Biochemist: What is the starting design, and how does it sit? The target is a DUF4248 domain-containing protein from Bacteroides, possibly just one domain of it: MEEKFKPKSYSKTELSRKYNPHLCDRSAQRTLMKWIEHNKELSEQLICTGFSKMDRLFTPRQVQLIVSFLGEP

The binder is a nanobody, numbered sequentially along its chain: QVQLQESGGGLVQAGGSLRLSCAASGNTSSIGYMGWYRQAPGKEREFVAAIFPNGGTSYADSVKGRFTISRDNAKNTVYLQMNSLKPEDTAVYYCASRGLRYWGQGTQVTVSS

Structural biologist: All structures and binding outcomes here are predictions from modelling, not measurements. The binder's Tyr33, Phe47, Ala50, Phe52 and Ser58 gather around the target's helical Trp35. Its Leu100 and Trp103 rest on a target loop around His22. Its Asp61, Arg98 and Arg101 form salt bridges with target Lys34, Glu72 and Glu2, respectively.

Biochemist: What does editing the binder's Gly99 to Asp do? This CDR3 glycine only grazes target Lys18, Tyr19, Pro21 and Pro73.

Structural biologist: Predicted binding is sharply reduced, and no reliable pose emerges. There may be little room for a side chain, or the loop may need glycine's flexibility.

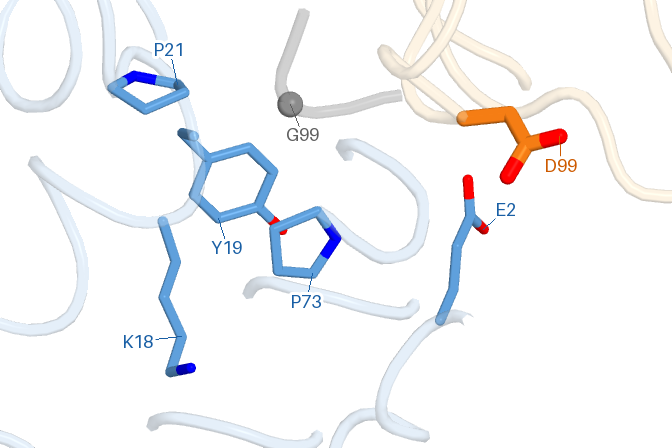
Gly99 to Asp laid onto the earlier pose, with the old side chain gray, the new one orange, and target residues including Lys18, Tyr19, Pro21 and Pro73 blue. In every panel, a dashed line is a polar contact in that particular model; only those that persist from model to model count as bonds in the text.

Biochemist: And Phe52 to Tyr, in CDR2? The phenylalanine packs against target Trp35 and Leu70.

Structural biologist: This design is predicted to bind far worse, with its placement uncertain. Tyrosine adds only a hydroxyl, which may be crowded or lack a partner in that hydrophobic patch.

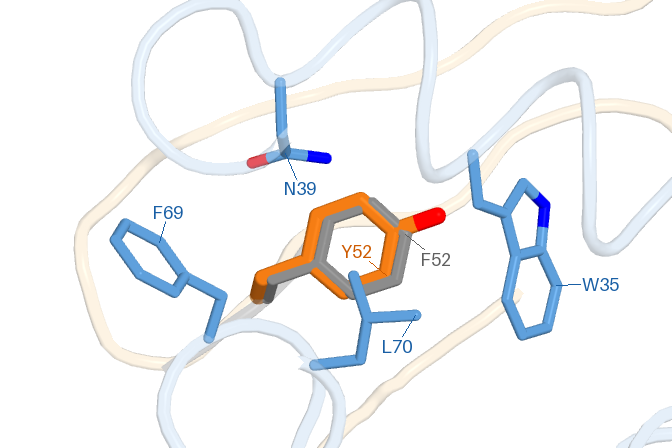
Phe52 to Tyr laid onto the earlier pose, near target Trp35 and Leu70.

Biochemist: Leu100 lies against target Asn20, Pro21 and His22. How does Leu100 to Tyr fare?

Structural biologist: The modelled interface improves, and this becomes the running best. Tyr100 packs against target His22 alone. A flat ring may suit the histidine better, though the contacts by themselves don't explain the gain.

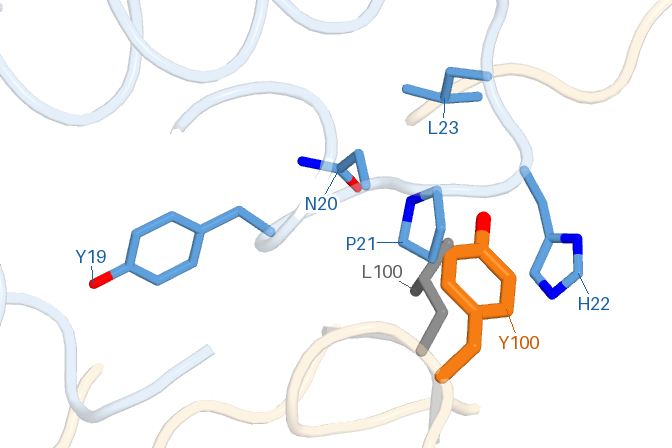
Leu100 to Tyr beside target Asn20, Pro21 and His22.

Biochemist: With Tyr100 carried forward, what about Arg98 to Ile? The arginine pairs with target Glu72.

Structural biologist: It is a much poorer predicted binder. Ile98 reaches target Trp35, but the salt bridge is gone. The binder's Tyr33 gains target Gly71 while losing Trp35 and its hydrogen bond to the Tyr19 backbone, and the binder's Pro53 leaves target Leu70. Replacing the charge with a branched hydrophobe seems to unsettle the neighbours too.

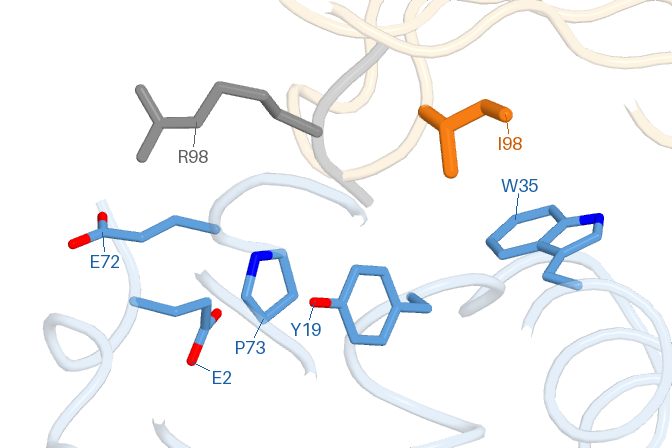
Arg98 to Ile with target Tyr19, Trp35 and Glu72.

Biochemist: In CDR1, Tyr33 hydrogen-bonds to the backbone of target Tyr19 and packs against Tyr19, Trp35 and Leu70. What happens with Tyr33 to Glu?

Structural biologist: The design underperforms badly in silico and finds no dependable pose. Glutamate offers less packing surface and would put negative charge near target Glu72, both plausible costs.

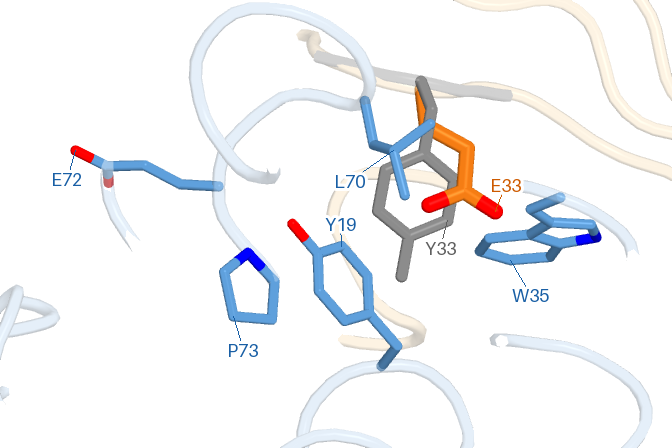
Tyr33 to Glu laid onto the earlier pose, near target Tyr19, Trp35 and Glu72.

Biochemist: How about Gly99 to Asn, where the glycine brushes target Lys18, Tyr19, Pro21 and Pro73?

Structural biologist: Predicted binding is reduced, though less than with aspartate. Asn99 makes no lasting target contact, while the binder's Trp103 gains packing on target His22. Since a neutral side chain also loses, charge is probably only part of the difficulty here.

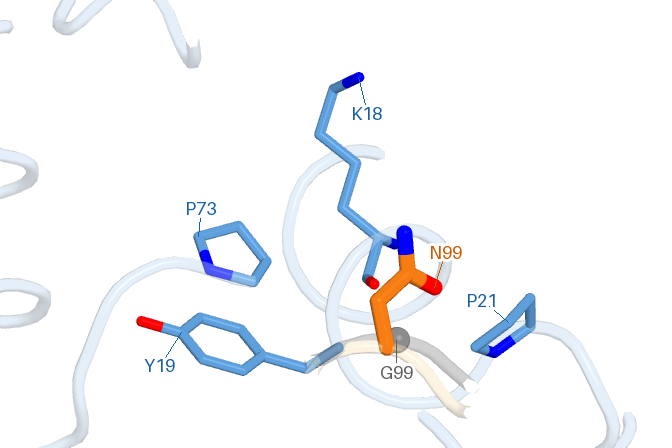
Gly99 to Asn near target Lys18, Tyr19, Pro21 and Pro73.

Biochemist: Take Tyr33 to Gln together with Arg98 to Tyr. The old residues supply the contacts with target Tyr19, Trp35 and Leu70, and the bridge to Glu72.

Structural biologist: The modelled interface deteriorates. Gln33 only skims target Trp35 and Leu70, and Tyr98 rests on target Pro73 with no salt bridge. Either loss could matter, and this design cannot separate them.

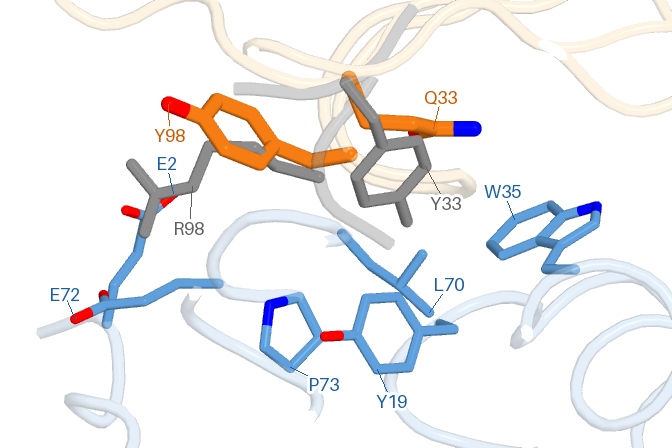
Tyr33 to Gln and Arg98 to Tyr with target Trp35, Leu70, Glu72 and Pro73.

Biochemist: Gly56 in CDR2 makes glancing contact with target Asn39. What comes of Gly56 to Tyr?

Structural biologist: Predicted binding drops steeply, and the model cannot place the binder with confidence. The ring may be too bulky for this turn.

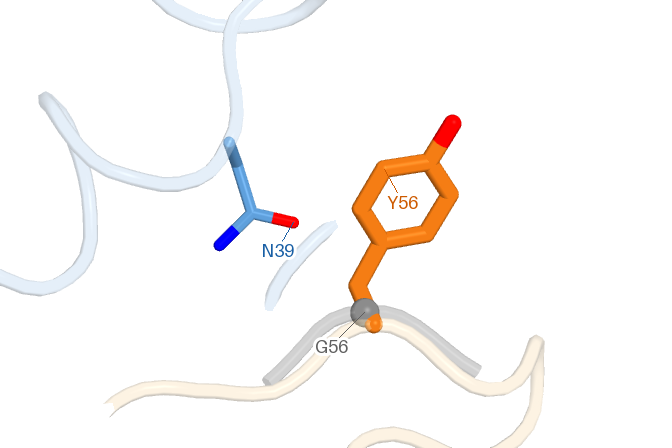
Gly56 to Tyr laid onto the earlier pose, beside target Asn39.

Biochemist: And Phe52 to Met plus Gly99 to Asn? The phenylalanine sits on target Trp35 and Leu70, and the glycine is just within reach of the target's Tyr19 region.

Structural biologist: That is a far poorer predicted binder, lacking a credible pose. Asn99 alone costs less, so losing the rigid ring probably adds to the damage, although Met52 is not seen by itself.

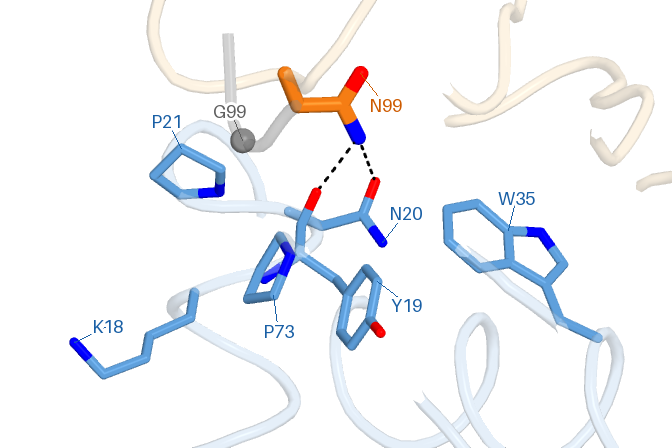
Gly99 to Asn near target Tyr19, Pro21 and Pro73.

Biochemist: What about Phe52 to Tyr with Tyr100 now present? The phenylalanine still contacts target Trp35 and Leu70.

Structural biologist: Again the design is predicted to bind much worse, with no settled pose. The hydroxyl appears unwelcome in both backgrounds.

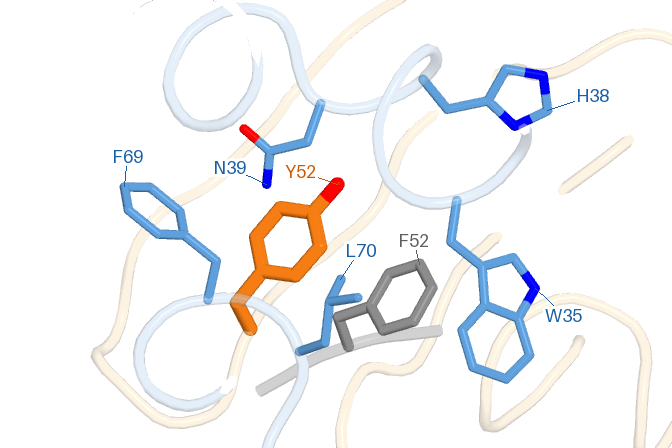
Phe52 to Tyr near target Trp35, Asn39 and Leu70.

Biochemist: Tyr59, at the end of CDR2, has only faint contact with target Lys34 and His38. How does Tyr59 to Trp compare?

Structural biologist: It outperforms the running best in silico and takes its place. Trp59 packs against target His38 and hydrogen-bonds to it through its own backbone. The larger ring may settle this stretch closer to the target helix.

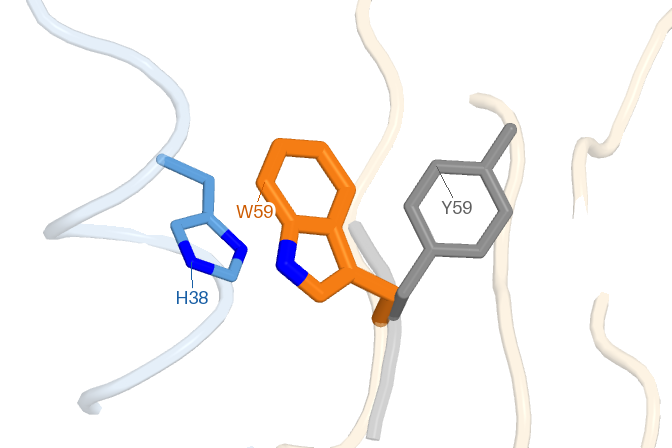
Tyr59 to Trp beside target His38.

Biochemist: On the design with Trp59 and Tyr100, what does Ser58 to Asp do? The serine nestles against target Trp35 and His38 and hydrogen-bonds to His38.

Structural biologist: The modelled interface deteriorates severely, leaving no trustworthy pose. A carboxylate is larger than a hydroxyl and may be costly to bury against those rings.

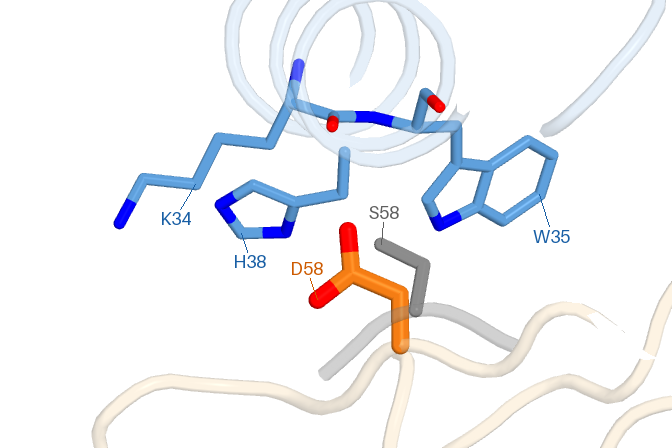
Ser58 to Asp near target Lys34, Trp35 and His38.

Biochemist: And the opposite charge, Ser58 to Lys, at that same contact with target Trp35 and His38?

Structural biologist: Predicted binding is greatly reduced here too, and the pose is unresolved. That suggests limited space, or intolerance of either charge.

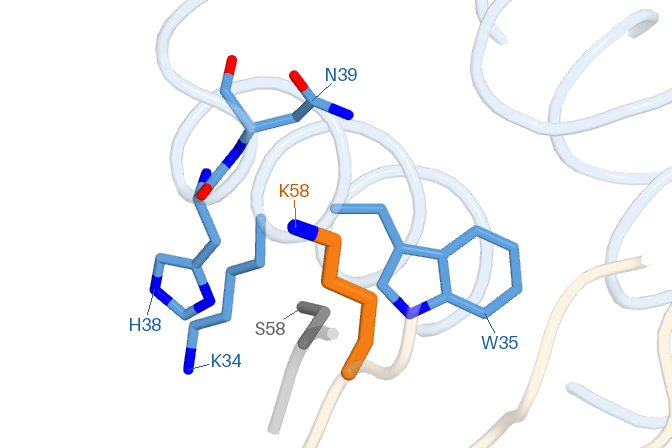
Ser58 to Lys near target Lys34, Trp35, His38 and Asn39.

Biochemist: What about Ser58 to Arg, again replacing the serine against target Trp35 and His38?

Structural biologist: It underperforms heavily in silico, without a convincing pose. Arginine can stack on aromatic rings, but this niche seems to need something small and neutral.

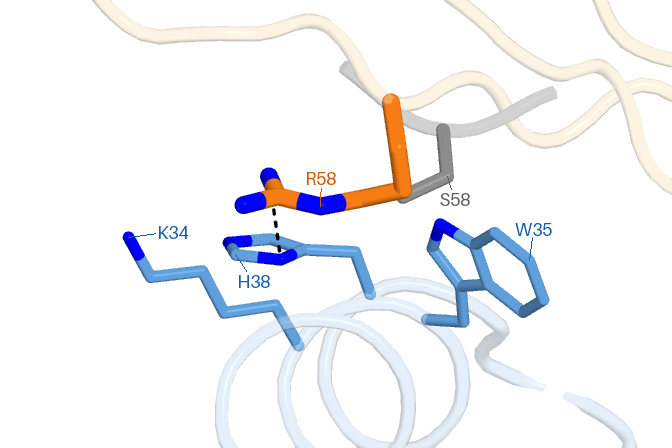
Ser58 to Arg near target Lys34, Trp35 and His38.

Biochemist: How does Phe52 to Thr fare, changing the residue that covers target Trp35 and Leu70?

Structural biologist: The design is a much poorer predicted binder and has no reliable placement. Threonine probably cannot span the two residues. With the tyrosine and methionine designs, this points to a need for a ring with no polar tip.

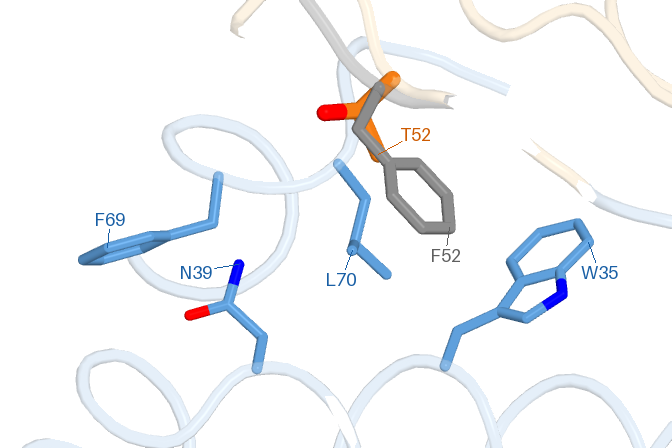
Phe52 to Thr near target Trp35, Phe69 and Leu70.

Biochemist: Consider Tyr33 to Arg with Gly56 to Asn. The tyrosine packs against target Tyr19 and Trp35 and bonds to the Tyr19 backbone, while the glycine grazes target Asn39.

Structural biologist: Predicted binding is improved, so both edits enter the running best. Arg33 keeps the packing on both target rings, and its hydrogen bonds go to the backbone of target Leu70 and Glu72. Asn56 packs against target Asn39 and hydrogen-bonds to it, and the binder's Glu44 gains contact with target Cys24. Arginine offers reach and hydrogen-bond donors that glutamate and glutamine cannot match, and asparagine may fit where tyrosine is too large. Neither edit can be credited separately.

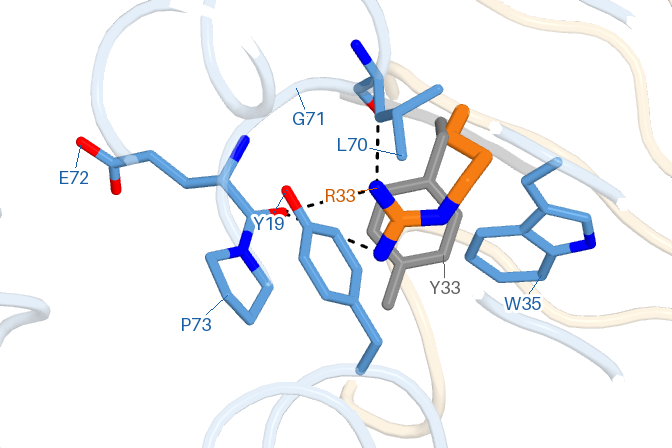
Tyr33 to Arg with target Tyr19, Trp35, Leu70 and Glu72.

Biochemist: From there, what about Ser58 to Arg with Tyr100 to Phe? Ser58 now bonds to the backbone of target Lys34 as well as contacting Trp35 and His38, and Tyr100 lies on target Pro21 and His22.

Structural biologist: The pair is predicted to bind far worse, and no clear pose forms. Arg58 alone causes a similar drop in the earlier background and could account for this, so the effect of Phe100 stays unknown.

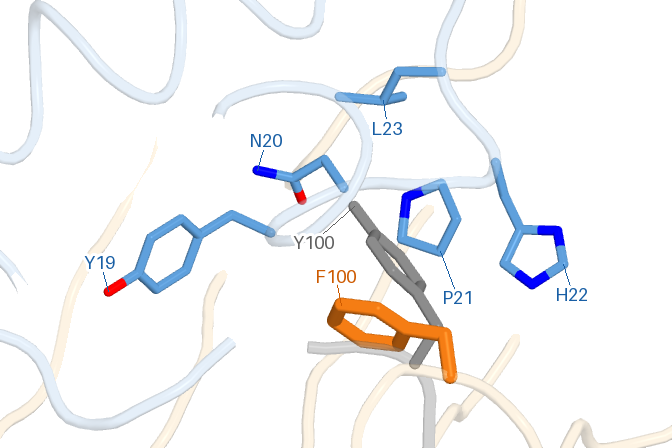
Tyr100 to Phe near target Pro21 and His22.

Biochemist: And Asn54 to Phe? This CDR2 asparagine lightly touches target Asn39 and Phe69.

Structural biologist: The modelled interface deteriorates sharply, with the binder's position in doubt. No contacts are available to explain it, though a bulky hydrophobe might disturb the turn just after the binder's Phe52.

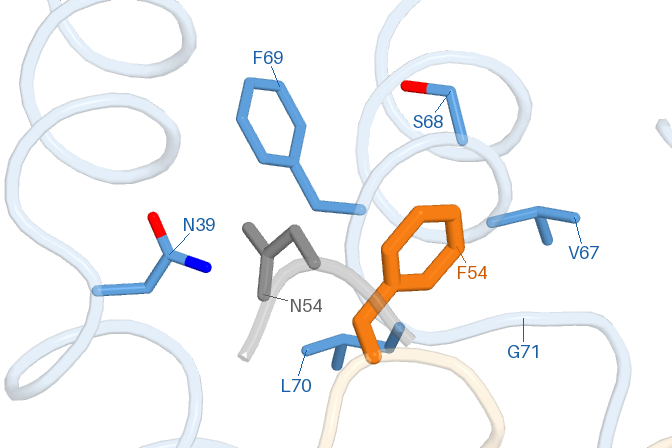
Asn54 to Phe near target Asn39, Phe69 and Leu70.

Biochemist: Which design is best overall?

Structural biologist: The one carrying Arg33, Asn56, Trp59 and Tyr100. It has a confidently modelled interface and is predicted to bind far better than the start. Its sequence is: QVQLQESGGGLVQAGGSLRLSCAASGNTSSIGRMGWYRQAPGKEREFVAAIFPNGNTSWADSVKGRFTISRDNAKNTVYLQMNSLKPEDTAVYYCASRGYRYWGQGTQVTVSS

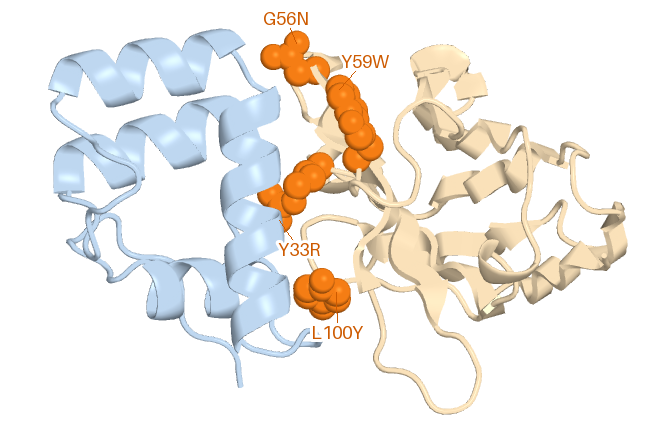
The whole final complex, with the target pale blue, the binder pale orange and the side chains that differ from the start as orange spheres.

Biochemist: So what does this target want from a binder?

Structural biologist: The predictions favor enclosing target Trp35, with the binder's Phe47 and Ala50 alongside, phenylalanine at 52 and a small, neutral serine at 58. They favor large aromatics against the target's histidines: the binder's Trp59 at His38 and Tyr100 at His22. Arginine at binder position 33, which packs and donates hydrogen bonds to the target backbone, is favored together with asparagine at 56, facing target Asn39. The binder's Arg98 should keep its bridge to target Glu72, and its Asp61 bridges to target Lys34 at both start and finish, though it is never varied.

On the binder, the predictions argue against charged, larger residues at 58, tyrosine or threonine at 52, glutamate at 33, aromatic rings at 54 or 56, and replacing Gly99 with aspartate or asparagine. A position that hardly contacts the target does not necessarily have room to spare.